The target is a GrpB family protein from Alphaproteobacteria.

Target sequence: MVELTEHAPEWADQFEDEALRISRVLGDNLTSIHHIGSTAVPGLVAKPIIDLMAEVASLEACDQAQPAMQLLGYEAMGAYGIPGRRYFRKFNADRRRTHHLHVFLNGSDHAIRHLAFRDYLIAHPETAGEYGNLKRKLSKIDGGDWDSYVSGKEKFINSTERLALTWVAGRGE

Starting nanobody (VHH), numbered sequentially along the chain: QVQLVESGGGLVQAGGSLRLSCAASGSSGKGRVMGWYRQAPGKQRELVAAITSKGKIYYADSVKGRFTLSRDNAKNTVYLQMNSLKPEDTAVYYCNVLNNKRYWGQGTQVTVSS

Predicted starting complex, target first:
């Protein structure tokens, strides 16, 4: 069963706390770190997992930081299906995921897509509301049909991401 | 784009005090983590103290109890009060803002003579 939580204002604070911890580990290699995903969009229902996206000058230096990331509680997953990404998952004492960290080289198209999607939903509360309603609808499917939940979100995400990228390009960002 | 204006460095005898100031300006200050890093000769740059937008403060163990970080949110300014200074505190101190992108000040020299 997919567990959704109403938007919690403290998620932004949780992002900032973790961003500071990650910035200490990545040091000068870190050029930016962003709150992404559904928890970054005010009013949007989400699983309570903080998604962070960092841009770095060197993926090799990020790889060398893995032991220090492990001390923060992160499991290094490598690219995990996206070339040019380093993906990390953090768990609490109850073995529940609390944070996901996506690391890309500065200027990566993947980083641009994450930010565009987030910024678009922030700027378009009605679209964010539609996404939240879709999530609630899909999460209520008895038996937690994962394939239907993923498929139902995927179409919305893909079409909205395309709109978001066009929208960002028109703003000169 | 964020501009950082640092002040307050200098030469001081061991046991003395200095107060560093850093004012941030430019794009929106929403969600800023602000603070200070330092770099001693031949060493890597290290975090000294940082404050989140909600006022949570972190200190490096080496300065805890001696340094106090504070922030004036209305002015987007952080202050580092450095008391009981030791020669090992000698370094270039850099103001840092982390708000999506990371911004660095130009650095201010703090020299603690024995």
């Amino acid at each position: 069963m997919v567990e959704l939580t109403e938007h919690a204002p403290e998620w932004a604070d949780q992002f900032e706390d973790e961003a500071l911890r990650i910035s200490r580990v990545l040091g000068d290699n870190l050029t930016s770190i962003h709150h992404i995903g559904s928890t970054a969009v005010p009013g949007l229902v989400a699983k309570p997992i903080i998604d962070l996206m960092a841009e770095v000058a060197s993926l090799e230096a990020c790889d060398q930081a893995q032991p220090a990331m492990q001390l923060l509680g992160y499991e290094a997953m490598g690219a995990y299906g996206i070339p040019g990404r380093r993906y990390f998952r953090k768990f609490n004492a109850d073995r529940r995921r609390t944070h996901h960290l996506h690391v890309f080289l500065n200027g990566s198209d993947h980083a641009i897509r994450h930010l565009a999607f987030r910024d678009y939903l922030i700027a378009h509360p009605e679209t964010a509301g539609e996404y939240g309603n879709l999530k609630r609808k899909l999460s209520k499917i008895d038996g937690g049909d994962w394939d239907s939940y993923v498929s139902g979100k995927e179409k919305f995400i893909n079409s909205t991401e395309r709109l978001a990228l066009t929208w960002v390009a028109g703003r000169g960002e | 784009q964020v501009q950082l204006v640092e002040s307050g460095g200098g030469l001081v005898q061991a046991g003395g005090s200095l107060r560093l100031s850093c004012a941030a300006s430019g794009s929106s200050g929403k969600g800023r983590v602000m603070g200070w890093y330092r770099q001693a000769p031949g060493k890597q740059r290290e975090l000294v103290a940082a404050i989140t937008s909600k006022g949570k403060i972190y200190y490096a163990d080496s300065v805890k109890g001696r340094f106090t970080l504070s922030r004036d949110n209305a002015k987007n300014t952080v202050y580092l009060q450095m008391n009981s200074l030791k020669p090992e505190d000698t370094a270039v101190y850099y103001c840092n803002v982390l708000n999506n992108k990371r911004y660095w000040g130009q650095g201010t020299q703090v020299t603690v003579s024995s």

All structures and outcomes here come from computational predictions of the interface, not from measurements.

## Trial 1

Q: What happens when the binder takes p.Gly31His, p.Tyr58Glu, p.Leu98Trp and p.Arg102Trp together?

A: The variant ranks far lower than the starting design, and it cannot be placed reliably on the target. Originally, binder Leu98 in CDR3 rests against target Ala19 and Ile33, while binder Arg102 hydrogen-bonds to target Ser23, Gly27 and Thr31. Two tryptophans may crowd this area, but no one substitution can be blamed.

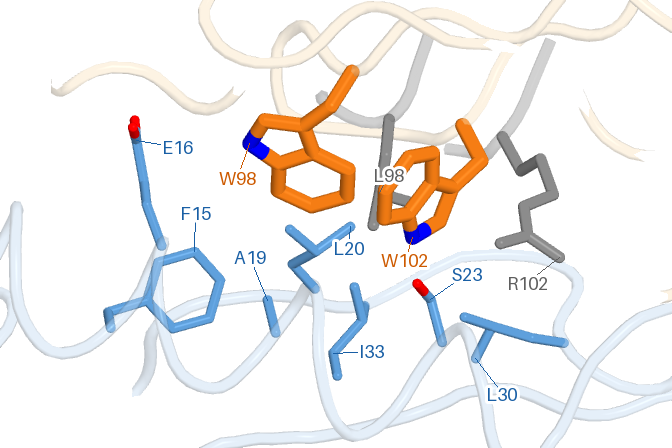
Binder p.Arg102Trp and p.Leu98Trp near target Ala19, Ser23 and Ile33, with old side chains gray, new ones orange and target residues blue. Here and below, any dashes link polar atoms that lie close in one sampled model; a bond that most other predictions lack is treated as absent in the text.

## Trial 2

Q: How does the set p.Gly31Asn, p.Ser53Asp, p.Tyr58Met and p.Arg102His fare?

A: It is computed to be strongly unfavorable, with no dependable binding position. Binder Ser53 in CDR2 normally hydrogen-bonds to target Glu16, so an aspartate could bring like charges together. The set also replaces the side chains that bond to target Arg24 and Ser23, leaving the cause open.

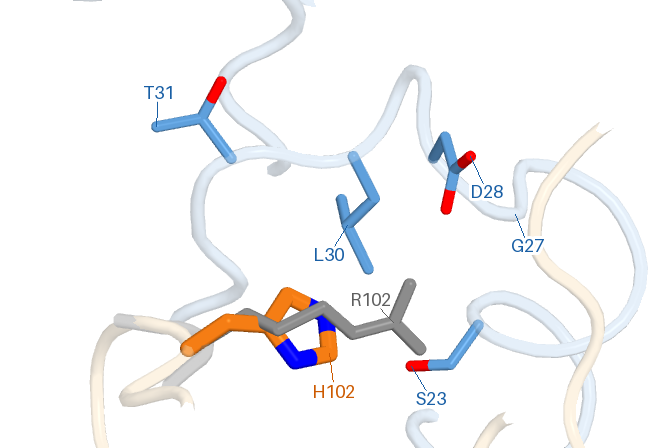
Binder p.Arg102His beside target Ser23, Gly27 and Thr31.

## Trial 3

Q: What does p.Leu98Ser do on its own?

A: It is predicted to weaken binding greatly. The binder's leucine lies against target Ala19 and Ile33, whereas serine makes no lasting contact. A short polar side chain probably leaves this nonpolar patch uncovered. Binder Arg102 also trades its hydrogen bond to target Ser23 for contacts with Leu30.

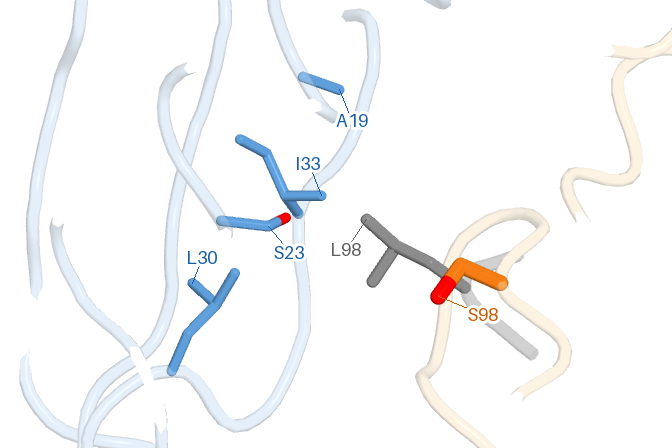
Binder p.Leu98Ser with target Ala19, Ser23, Leu30 and Ile33.

## Trial 4

Q: What is the effect of p.Tyr58Asp in CDR2?

A: It scores above the starting design and becomes the parent sequence, on which further substitutions are made. Tyrosine hydrogen-bonds to target Arg24 and leans on it. Aspartate stays against that arginine, forms a salt bridge with it and also touches target Leu20. The charge pairing probably explains the gain, although contacts elsewhere shift too.

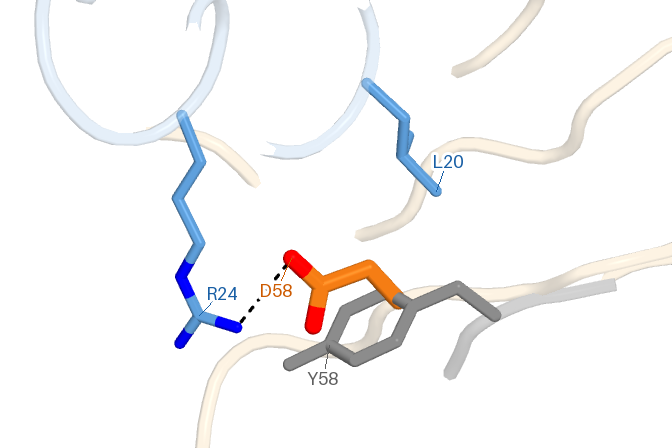
Binder p.Tyr58Asp with target Leu20 and Arg24.

## Trial 5

Q: How do p.Thr52Val, p.Ser53Gly, p.Lys101Thr and p.Arg102Phe act together?

A: They score far below the parent sequence, and the complex cannot be modelled with confidence. In the parent, binder Thr52 and Ser53 meet target Glu16, and binder Arg102 bonds to the target backbone at Gly27 and Thr31. Removing hydrogen-bonding side chains from both CDR2 and CDR3 may loosen both regions at once.

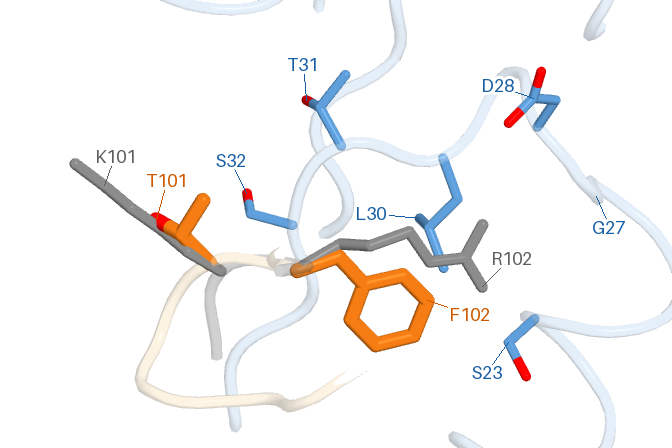
Binder p.Arg102Phe and p.Lys101Thr, laid onto the earlier design's pose, near target Gly27, Leu30, Thr31 and Ser32.

## Trial 6

Q: What follows from p.Arg32Leu, p.Val33Ile, p.Lys56Thr and p.Lys101Tyr?

A: The combination ranks lower than the parent sequence. Binder Tyr101 gains a hydrogen bond to target Glu55, but binder Leu32 gives up the arginine's contacts with target Phe15 and Glu16. The backbone hydrogen bond between binder Asn100 and target Ile33 also disappears. These losses may outweigh the new bond.

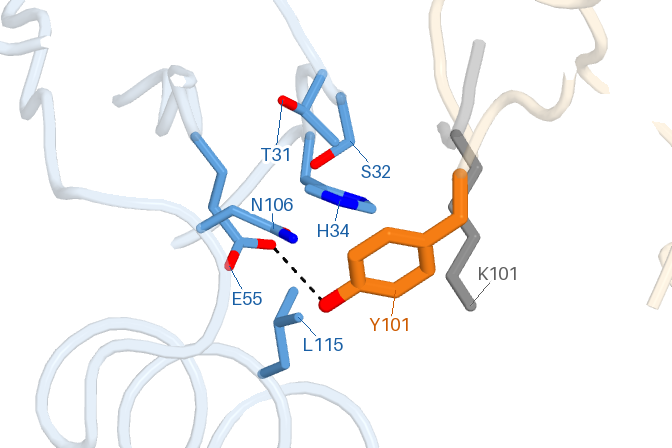
Binder p.Lys101Tyr near target Thr31, Ser32, His34 and Glu55.

## Trial 7

Q: How does p.Tyr59Phe in CDR2 compare?

A: It scores about level with the parent sequence and is not kept. Binder Tyr59 makes a backbone hydrogen bond to target Arg24, which phenylalanine only grazes. Neither that bond nor the hydroxyl seems to matter much.

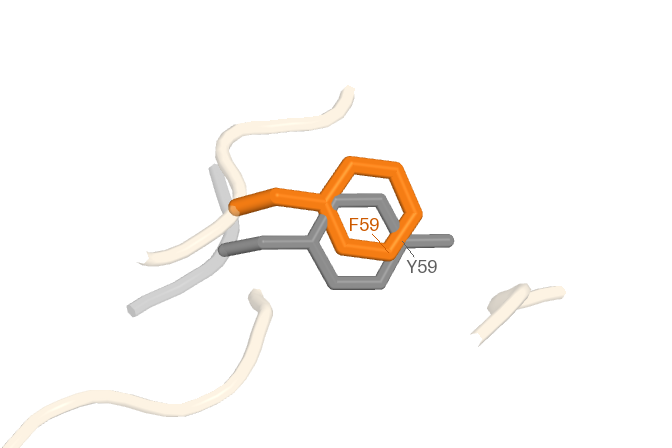
Binder p.Tyr59Phe, with no target residue close enough to be drawn.

## Trial 8

Q: What does p.Thr52Trp do in CDR2?

A: Predicted binding weakens sharply. Threonine sits against target Glu16 and Leu20, while tryptophan meets Leu20, Ser23 and Arg24 further along the helix. The binder shifts, and its Ser53 loses the backbone hydrogen bond to target Glu16. The ring appears too bulky for the original fit.

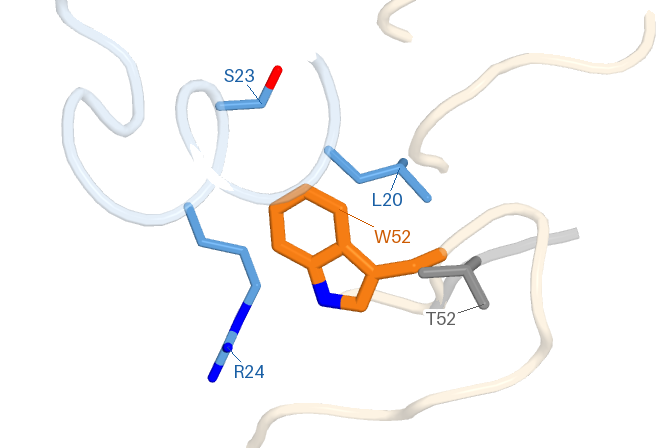
Binder p.Thr52Trp with target Leu20, Ser23 and Arg24, the old binder laid onto the new pose.

## Trial 9

Q: What comes of pairing p.Val33Ile with p.Leu98Tyr?

A: The pair is computed to be highly unfavorable. Binder Ile33 adds contact with target Ala19, and binder Tyr98 reaches target Leu30 and Ser32 as well as Ile33. These added contacts do not explain the drop. Tyrosine may fit poorly where leucine sits, but it is not tested alone.

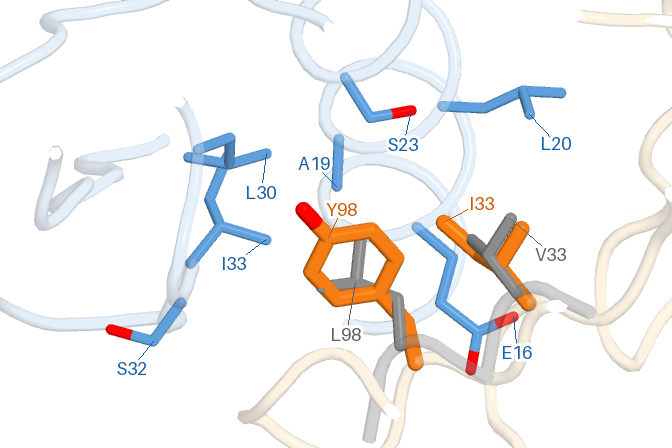
Binder p.Leu98Tyr and p.Val33Ile near target Ala19, Leu20, Leu30, Ser32 and Ile33.

## Trial 10

Q: How does p.Ala50Met in CDR2 fare?

A: The ranking is essentially unchanged, so alanine stays. Methionine settles against target Leu20, which alanine only brushes, but this extra nonpolar contact brings no clear benefit.

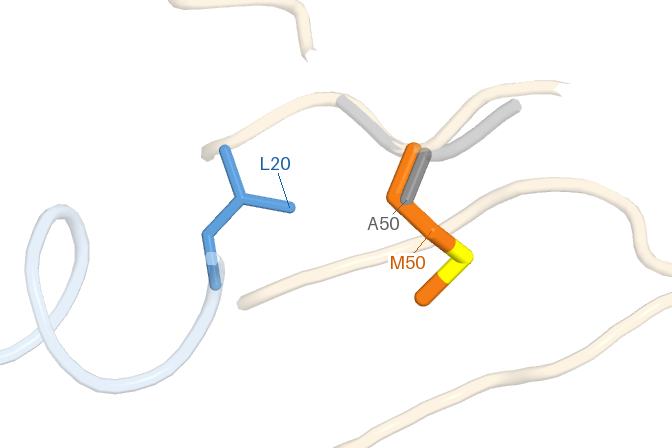
Binder p.Ala50Met beside target Leu20.

## Trial 11

Q: What is the result of p.Gly31Ile with p.Lys56Thr?

A: The pair is predicted to strengthen binding, and both enter the parent sequence. Binder Lys56 touches target Asp17 but lies near the like charge of target Arg21. Threonine removes that charge and hydrogen-bonds to Asp17. Binder position 31 has no stable target contact before or after, though neighbouring Lys30 gains a salt bridge to target Glu16. Threonine offers the more direct explanation, but it also belongs to the lower-ranking set of trial 6, and neither substitution is isolated.

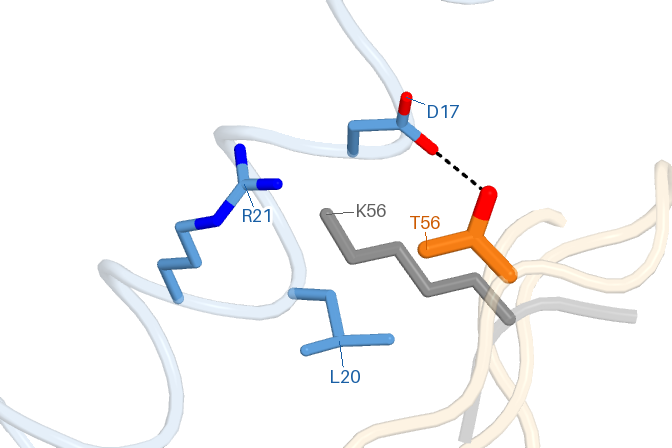
Binder p.Lys56Thr with target Asp17, Leu20 and Arg21.

## Trial 12

Q: What does p.Arg32Ile do in CDR1?

A: It is computed to be roughly neutral, and the parent sequence stands. Isoleucine keeps the contacts with target Phe15 and Glu16 but cannot form arginine's salt bridge to Glu16. A positive charge therefore seems dispensable here.

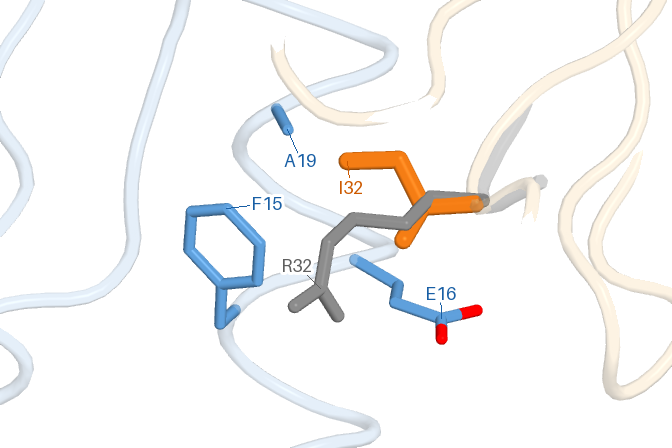
Binder p.Arg32Ile with target Phe15, Glu16 and Ala19.

## Trial 13

Q: What if p.Arg32Ile comes with p.Val33Ile, p.Gly55Met and p.Asn100Gly?

A: This variant ranks higher and becomes the parent sequence. Binder Ile32 lies against target Phe15 and Glu16, and binder Ile33 extends valine's contact with target Leu20 to Ala19. Binder Gly100 gives up contact with target His34 but keeps the backbone hydrogen bond to target Ile33. Binder Met55 makes no persistent contact. Fuller nonpolar cover of the helix and a more flexible CDR3 may both help, but the gain belongs to the set.

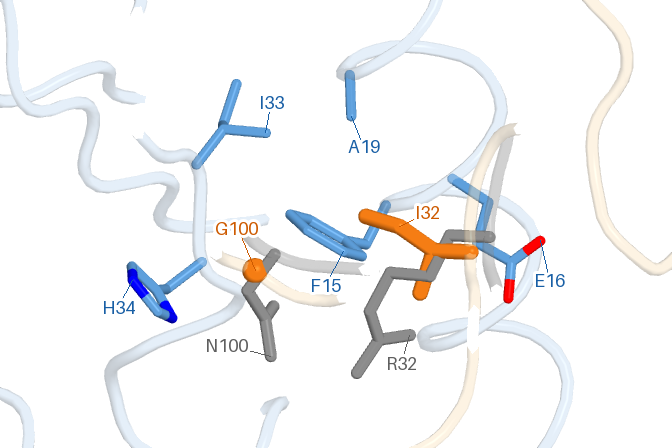
Binder p.Asn100Gly and p.Arg32Ile near target Phe15, Glu16, Ile33 and His34.

## Trial 14

Q: How do p.Ile32Leu and p.Gly100Asn compare with the parent sequence?

A: They score far below it. Binder Leu32 still touches target Phe15 and Glu16, but binder Asn100 only skims the target strand and lacks the backbone bond to its Ile33. Binder Ser53 also loses its backbone bond to target Glu16. Asparagine makes the strand bond in earlier designs, so the trouble may lie with leucine's shape or with the combination.

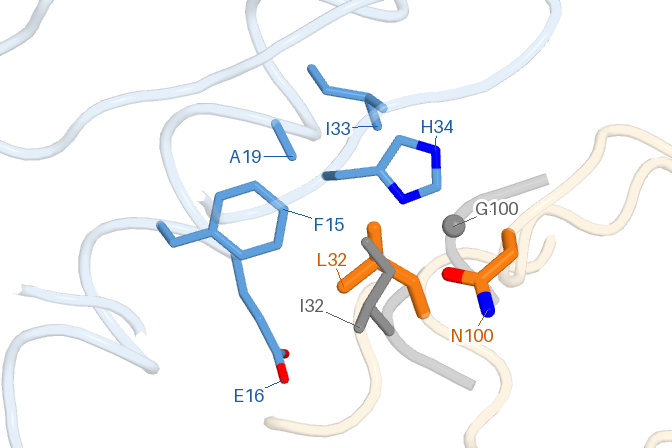
Binder p.Ile32Leu and p.Gly100Asn near target Phe15, Glu16, Ile33 and His34.

## Trial 15

Q: What happens when CDR2 takes p.Thr52Val, p.Ser53Arg, p.Lys54Asn and p.Tyr59Val?

A: The design ranks far lower, and no trustworthy arrangement on the target emerges. In the parent sequence, binder Thr52, Ser53 and Lys54 run along target Asp13, Glu16 and Leu20. Arginine complements the acidic residues in charge, but may be too large to replace serine's close hydrogen bonding. The other substitutions could contribute too.

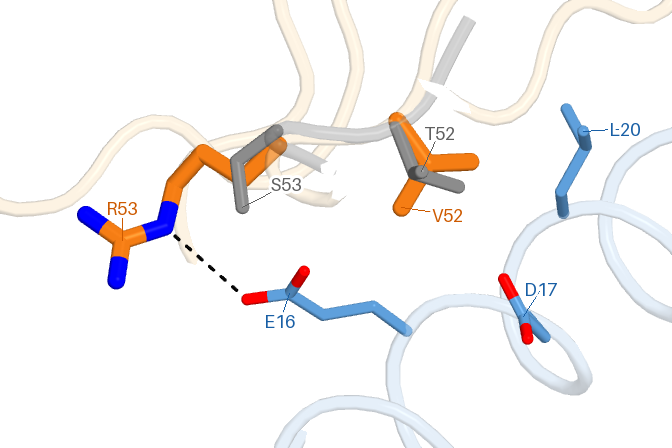
Binder p.Thr52Val and p.Ser53Arg with target Glu16, Asp17 and Leu20.

## Trial 16

Q: What is the effect of p.Ile33Phe in the binder's CDR1?

A: It is predicted to weaken binding substantially. Phenylalanine keeps the contacts with target Ala19 and Leu20 and reaches Ser23, while binder Arg102 loses its packing against target Thr31. The ring may be too large for this space, although the contacts alone do not establish that.

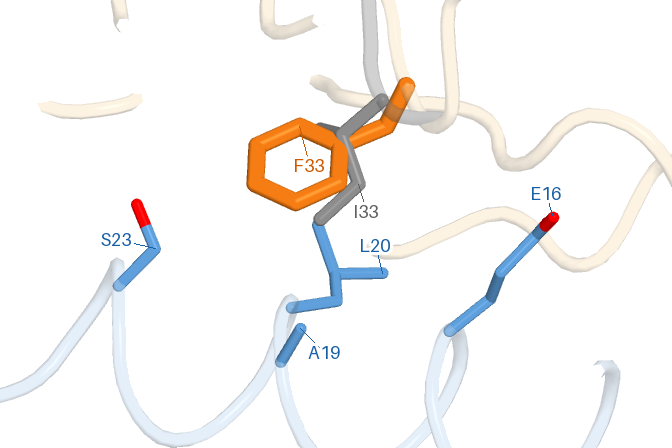
Binder p.Ile33Phe with target Ala19, Leu20 and Ser23.

## The resulting design

Q: Which design ranks highest overall?

A: The design from trial 13, which scores far above the start and has a confidently predicted interface. It carries p.Gly31Ile, p.Arg32Ile, p.Val33Ile, p.Gly55Met, p.Lys56Thr, p.Tyr58Asp and p.Asn100Gly.

Final sequence: QVQLVESGGGLVQAGGSLRLSCAASGSSGKIIIMGWYRQAPGKQRELVAAITSKMTIDYADSVKGRFTLSRDNAKNTVYLQMNSLKPEDTAVYYCNVLNGKRYWGQGTQVTVSS

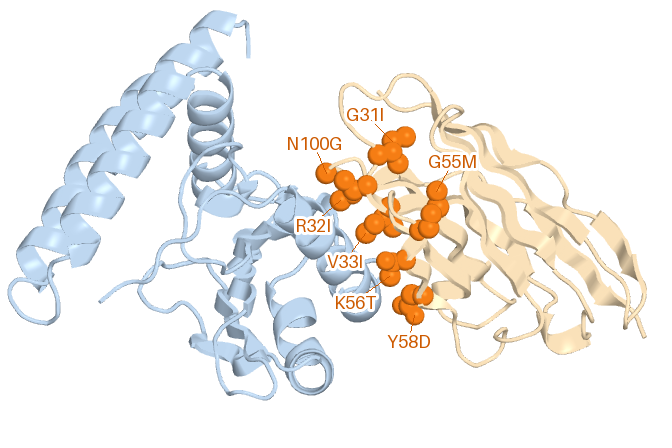
The whole final complex, with the target pale blue, the binder pale orange and the side chains that differ from the start as orange spheres.

## What the predictions favor

Q: What does this target want from a binder?

A: Along the target helix, the predictions favor compact polar partners for the charged residues: binder Asp58 for target Arg24, binder Ser53 for target Glu16 and binder Thr56 for target Asp17. Only the aspartate's benefit is shown in isolation. Binder Lys30 and framework Arg45 add salt bridges to target Glu16 and Asp28, respectively.

For packing, they favor moderate size. Binder Ile32, Ile33 and Thr52 cover the helix around target Phe15, Ala19 and Leu20, and binder Leu98 meets target Ile33. At the neighbouring strand and loop, they favor keeping the backbone hydrogen bonds from binder Gly100 to target Ile33 and from binder Arg102 to target Thr31. That arginine also bonds to the backbone of target Gly27 and Leu30. Every variant replacing binder Ser53 or Arg102 ranks far lower, though always with other substitutions present.

The predictions argue against tryptophan at binder position 52, phenylalanine at 33 and serine at 98, and less certainly against aromatic rings at 98 and leucine at 32. Touching more of the target does not by itself strengthen predicted binding.